Client: The target is NAD(P)H dehydrogenase subunit J from Chloroflexota, or possibly one domain of it: MAEAHSPRPHGAAETKSALSEKAQAFQSLAKEAFSEFSPEVGASLDLVQVTVAPDKLVPLCRKAKEDPRLDFKLILLLTAVDYKDRFQIVYHLQSLSHEWTLVVKTDLPYDNPRVPSVSSVWRGADWYEREMHELFGIVFEGHPNLVPLLLWEGFEGYPGRKSYPFYDYQEW

The starting design is a 69-residue minibinder: MKEEIKKKIKKRAEELNVEFDGDEFDRLLEYYLALGKKFGFSDEEAEETLLYKYDAIFENEAGDIKEVF

In silico complex, binder last:
Amino acid sequence: MAEAHSPRPHGAAETKSALSEKAQAFQSLAKEAFSEFSPEVGASLDLVQVTVAPDKLVPLCRKAKEDPRLDFKLILLLTAVDYKDRFQIVYHLQSLSHEWTLVVKTDLPYDNPRVPSVSSVWRGADWYEREMHELFGIVFEGHPNLVPLLLWEGFEGYPGRKSYPFYDYQEW
Amino acid sequence: MKEEIKKKIKKRAEELNVEFDGDEFDRLLEYYLALGKKFGFSDEEAEETLLYKYDAIFENEAGDIKEVF
């Protein structure tokens, strides 16, 4: 017998909430638990999401990991989104004990993009930050060794950017 | 295969109504494949990494359009 999919409002008027009841309860906790960081709390499709200023990022991340009600011990993904006039850094965090995923976002200016490193919170972020550094030119302040993974010293430009020239890239 | 993964990512972009840039894809795939050769992960693992990154990026772009308070 085929299992029916979960009832969800289809994305009419808007994404009021694609969140499950469990995720809605988590969203309410996140609003309270992160309130000191002045976040914007919402949803990214079916996941709870917070957007926070760069200078509040590390304290928020540390609380997400260390507060037992949250317990986000894993970083699943760190990526930059190039909006051409700014970057947004997107973090996917996982709490295995509570079975929650949290999306954290922070916005950076396109010129001289800098953000505090979260490698002190999750060791797994070390590699991701080096990827984003060489692909986009984002500086992760406080990273213990922000050297390229693949690109050589003197490589010109940032091949992850939408502005990167099509005609001159080389095989890595 | 490169063409199969490219089709998957393009289909995902269509589902979320966001733009897909094929030249960007080709460039990033070459980057992750080269990382795999240097650090010892397979072509399949490199491709899965790229799929995950694009999925997250497309969901972010689609959700960001809808995030008006």

Where does it sit?

Consultant: Its helix 2 lies along the target's helical residues W127, E134 and L135 and the loops around L149 and P159. Helix 3 crosses the target's strands near L77 and V81. All structures and binding effects here are computed, so experiments might show something different.

Client: The first trial takes that design as the parent. Is A34Y+N60Q+K66S affinity-enhancing, affinity-reducing or neutral?

Consultant: Neutral, by prediction. Binder Y34 rests against target L150 as the alanine does. The longer Q60 keeps hydrogen bonds to target Y83 and K105, but trades Q88 and V90 for S44 and Q49. Binder position 66 makes no lasting contact either way. The exchanges may balance out, and the parent stays.

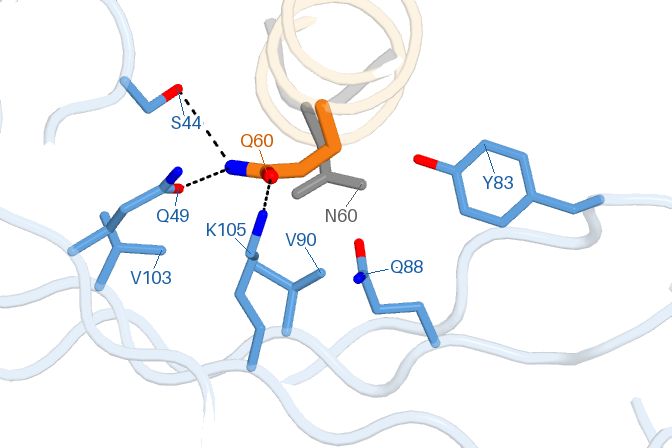
N60Q with target S44, Q49, Y83, Q88 and K105, showing the old side chain in gray, the new one in orange and target residues in blue. Each close-up shows one of several predicted models, with close polar atoms joined by dashes; only those that persist from model to model count as bonds in the text.

Client: Does F39L make the binder less effective?

Consultant: Yes, it is predicted to bind less effectively. In helix 2, binder F39 touches target W127 and L149, while leucine reaches only W127. The larger ring probably spans this hydrophobic patch better, and it is retained.

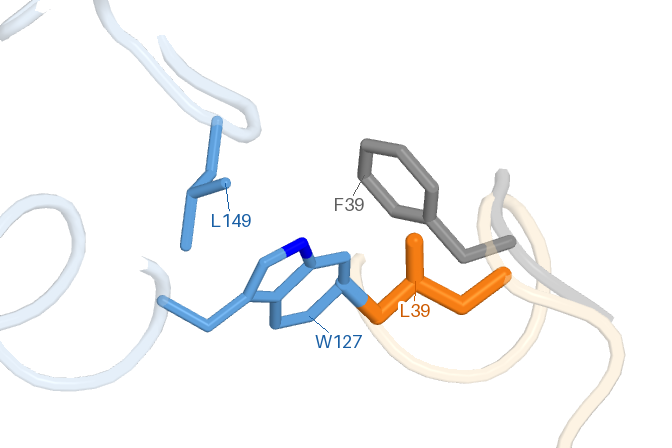
F39L beside target W127 and L149.

Client: True or false: Y31K makes it a weaker binder.

Consultant: True, far weaker in the prediction. Binder Y31 hydrogen-bonds to target E134 and nestles against L135, L150 and W172. Lysine could in principle pair with the glutamate, but probably cannot replace the ring's broad packing surface. The variant has no reliable placement, so its contacts are unknown.

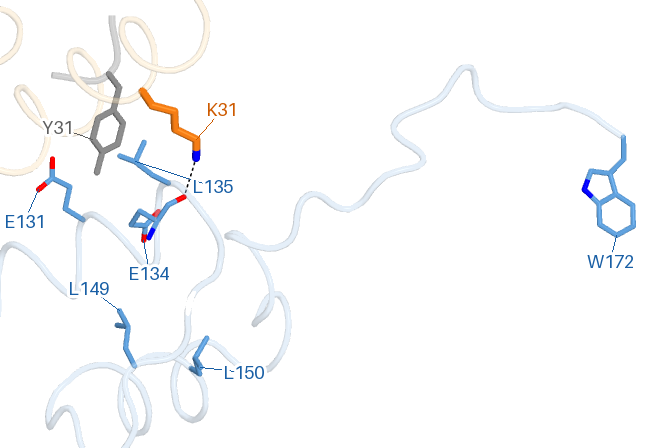
Y31K among target E134, L135, L150 and W172.

Client: After R27F+A34G+K53E, does binding go down?

Consultant: Yes, predicted binding falls steeply, and the binder's position becomes uncertain. In the parent, R27 hydrogen-bonds to the target backbone at P159 and R161, A34 touches target L150, and K53 bonds to the backbone of target L78 and forms a salt bridge with E131. Phenylalanine cannot donate those bonds, glycine can loosen a helix, and glutamate could repel E131. Any of these may contribute.

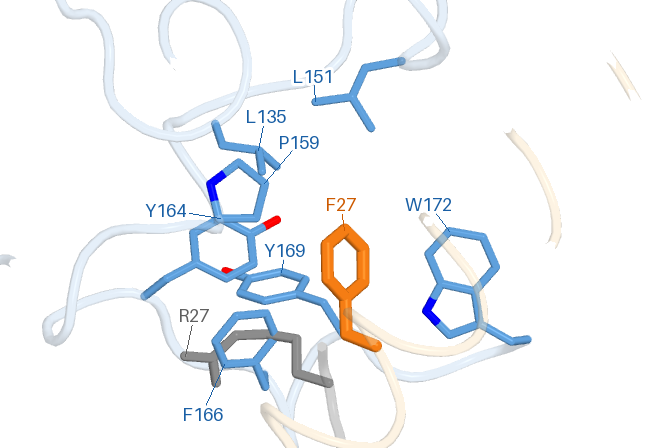
R27F near target P159, Y164, F166 and Y169.

Client: In what direction, if any, would E24Q+A56V+K66P move binding?

Consultant: Upward, by prediction, and this becomes the parent. Binder Q24 gives up a salt bridge to target K162 but still lies against it, and gains a hydrogen bond to the G160 backbone. In helix 3, V56 extends alanine's contact with target L77 to V90 and H92, plausibly filling space over the strands. Binder P66 has no stable contact. Elsewhere, binder E19 pairs with target K84 and binder Y32 bonds to target E131. No single edit can take the credit.

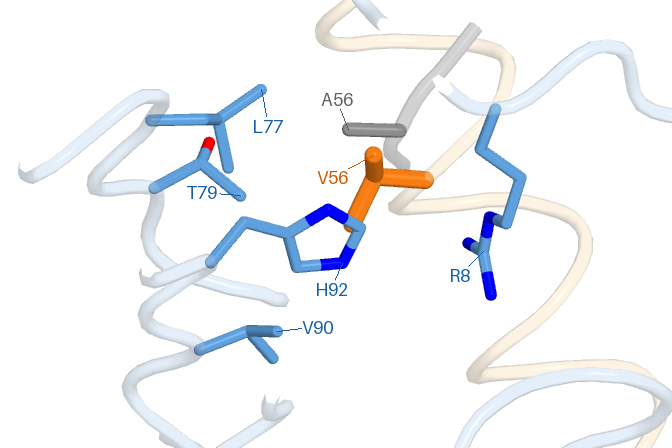
A56V facing target L77, V90 and H92.

Client: How would you classify R12K+Q24N+L35W?

Consultant: As strongly affinity-reducing in the model. Binder position 12 stays off the interface, and N24 keeps the glutamine's contacts. Binder L35 lies against target W127 and L149, whereas tryptophan keeps only W127, and the binder shifts. Excess bulk there is a plausible cause, though the edit is not isolated.

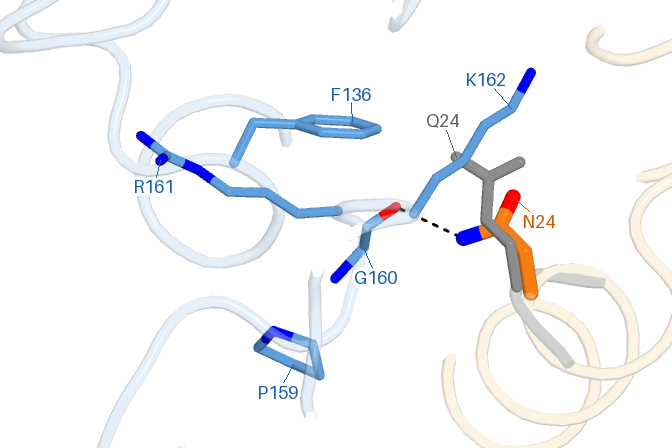
Q24N beside target G160 and K162.

Client: Does L28R render the binder less effective?

Consultant: Yes, weaker binding is expected. Binder L28, in helix 2, meets target L135. Arginine meets F136 instead, the binder moves, and its L35 loses target W127. A long, charged side chain seems poorly suited to this nonpolar spot.

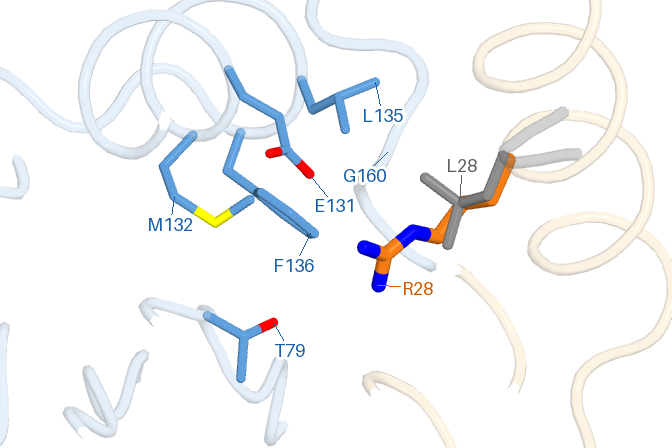
L28R near target E131, L135 and F136.

Client: True or false: E30P+L35Q+F41L weakens binding.

Consultant: True, modelled binding is weaker. Proline removes binder E30's hydrogen bond and packing with target W172, and may distort helix 2. Binder Q35 keeps target W127 and gains L150 and a hydrogen bond to E131, but loses L149. Binder loop position 41 has no lasting contact before or after. Helix strain or polarity in a hydrophobic patch could each explain the decline.

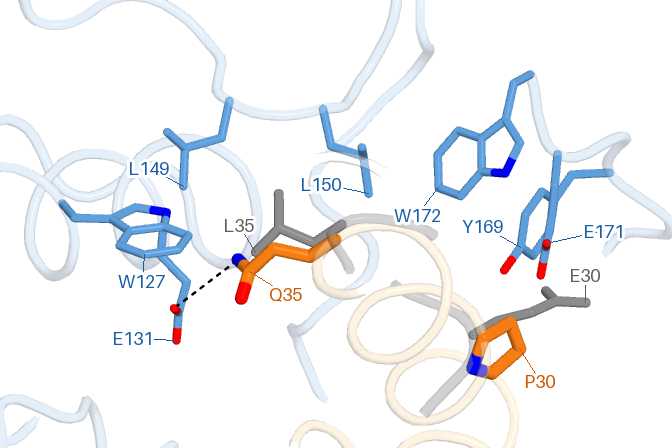
L35Q and E30P with target W127, E131, L149, L150 and W172.

Client: With F58L, does binding go down?

Consultant: No, predicted binding goes up instead, and the edit joins the parent. Neither side chain at this helix 3 position steadily touches the target. Elsewhere, binder D21 gains target K162 and binder K53 gains target T79, while binder E61 loses target Y83. Leucine may let the helices settle differently, but direct contacts do not explain the gain.

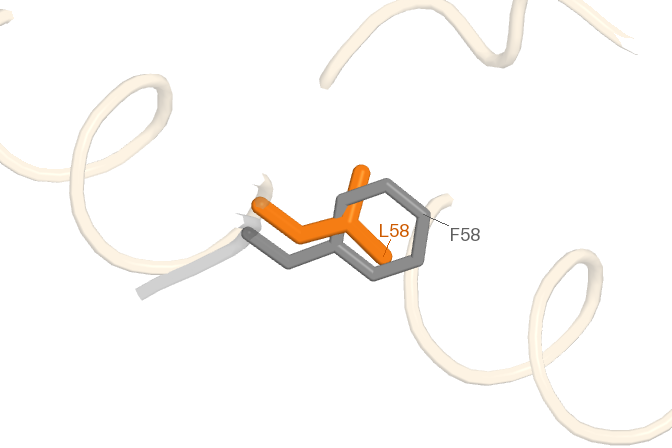
F58L, with no target residue close enough to draw.

Client: Which way, if any, would D23E+E59Y+V68L move binding?

Consultant: Neither way; it is expected to stay put. Binder D23 leans on target F166 and glutamate loses that contact, suggesting it is dispensable. Binder positions 59 and 68 have no persistent target partner with either residue. The parent is unchanged.

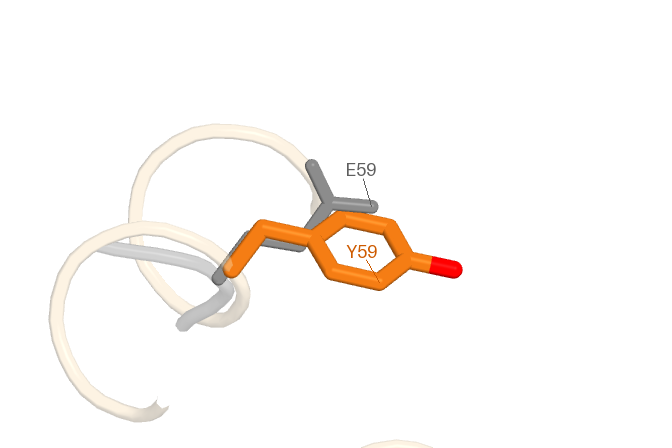
E59Y, with no target residue within drawing range.

Client: Is I9V+E67K+V68L enhancing, reducing or neutral for affinity?

Consultant: Neutral as computed, although the binder shifts. Its loop residue E67 only grazes target A4, and lysine loses even that. Binder positions 9, in helix 1, and 68 remain disengaged, which may be why these conservative swaps pass unnoticed.

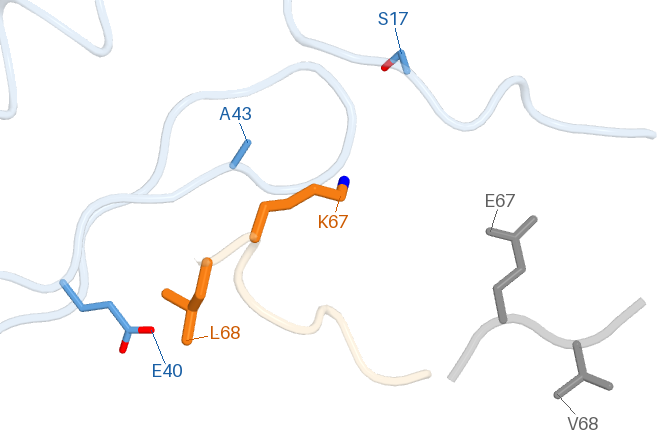
E67K and V68L near target S17, E40 and A43, with the old binder laid onto the new pose.

Client: Does I9V+D23E+V68L leave the binder less effective?

Consultant: No, it is predicted to be about equally effective. This time binder E23 keeps the contact with target F166, while positions 9 and 68 again make none. The outcome is thus similar whether that contact survives or not.

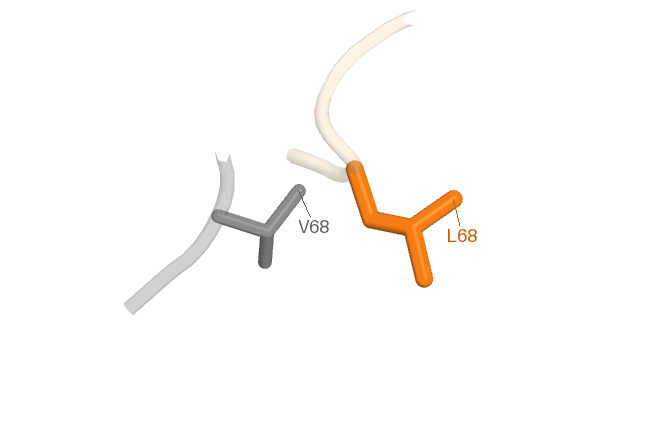
V68L, with the old binder laid onto the new pose and no target residue close enough to draw.

Client: True or false: Y52I makes a weaker binder.

Consultant: False; its predicted binding barely shifts. Binder Y52, in helix 3, rests on target L77, which isoleucine only brushes. Unlike binder Y31, this tyrosine appears to add little through its ring. With no gain, the parent stays.

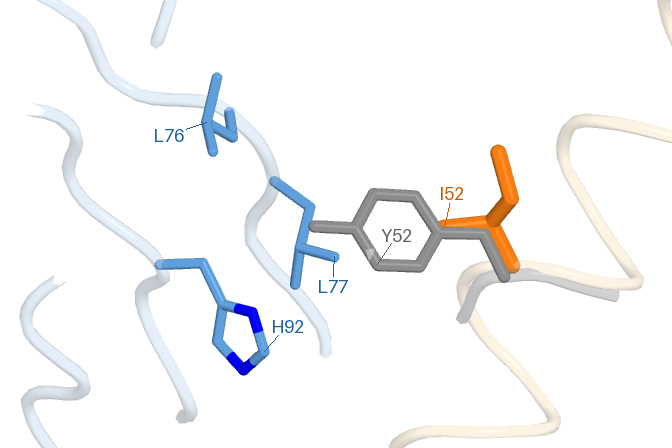
Y52I beside target L76, L77 and H92.

Client: After V68L alone, does binding drop?

Consultant: No, it stays level in the model. Neither valine nor leucine in the binder's tail holds on to the target, consistent with the neutral combinations containing this edit.

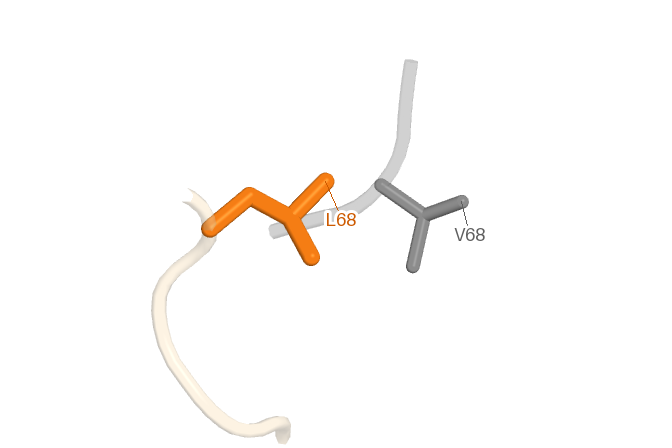
V68L, with the old binder overlaid on the new pose and no target residue near enough to show.

Client: In what direction would L28N move binding, if at all?

Consultant: Downward, by prediction. Leucine's packing against target L135 gives way to glancing contacts with L135, F136 and G160. Binder D21 and K53 also lose their packing with target K162 and T79, respectively. Since arginine and asparagine both fare worse, position 28 probably needs a hydrophobic side chain.

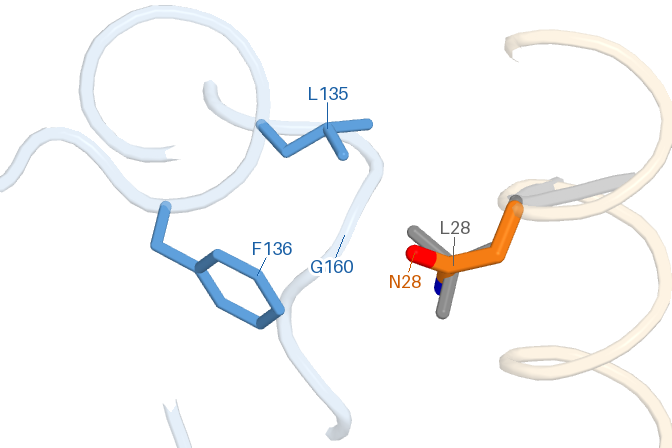
L28N with target L135, F136 and G160.

Client: How does E30V+Y52I+V56A classify?

Consultant: As neutral for predicted affinity. Binder V30 keeps target W172 and adds Y169, while binder I52 only skims target L77. Binder A56 keeps L77 but loses target V90 and H92, and binder N60 picks up V90. That may compensate, or valine at 56 may matter less than its contacts suggest. These edits are not carried forward.

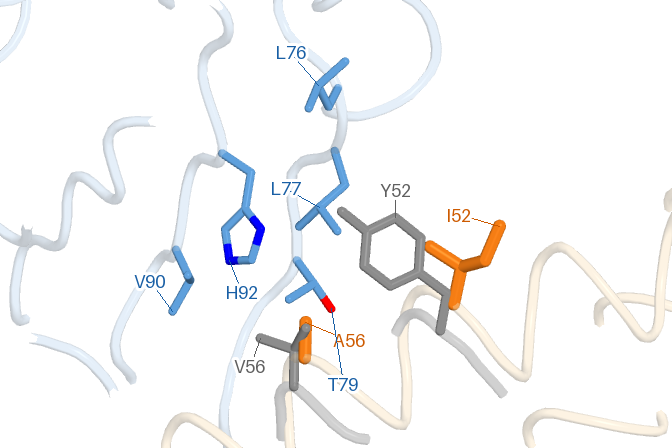
V56A and Y52I over target L76, L77, V90 and H92.

Client: Does F69P make binding less effective?

Consultant: No, about equally effective in the prediction. The binder's terminal F69 touches target S6. Proline loses that contact and the binder shifts, so the tail seems to contribute little. The parent stands.

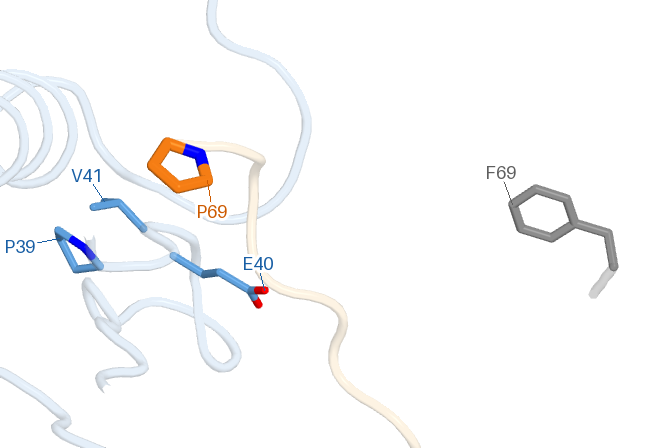
F69P near target P39, E40 and V41, with the old binder laid onto the new pose.

Client: Which design is best overall?

Consultant: The one carrying E24Q+A56V+F58L+K66P, which has a confidently modelled interface and is predicted to bind better than the start: MKEEIKKKIKKRAEELNVEFDGDQFDRLLEYYLALGKKFGFSDEEAEETLLYKYDVILENEAGDIPEVF

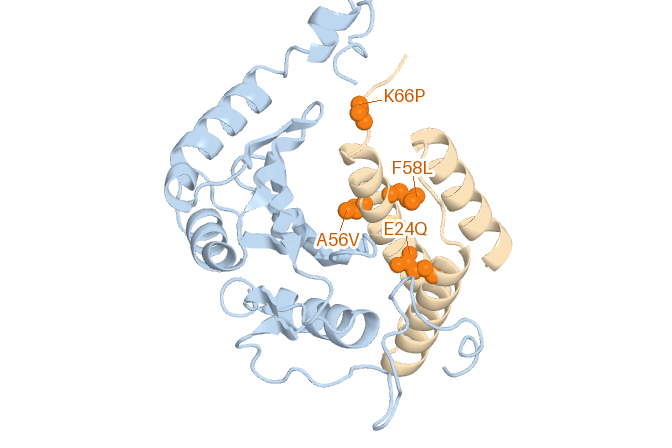
The final complex, with the target in pale blue, the binder in pale orange and side chains that differ from the start as orange spheres.

Client: What does this target want from a binder?

Consultant: The predictions favor a hydrophobic face on helix 2. Single edits support leucine at binder 28 against target L135, tyrosine at 31 bonding to target E134 and packing among L135, L150 and W172, and phenylalanine at 39 across target W127 and L149.

Combined edits suggest, less firmly, keeping binder L35 for that last patch, R27 for the target backbone at P159 and R161, and K53 for target E131. Over the target's strands, a small nonpolar residue fits at binder 56. Leucine is favored over phenylalanine at 58, apparently indirectly, while binder positions 23 and 52 and the tail tolerate the changes tried.

The predictions argue against charged or polar replacements at binder 28 and against losing the rings at 31 and 39. More tentatively, they disfavor bulk or polarity at 35, a negative charge at 53, and proline or glycine within helix 2.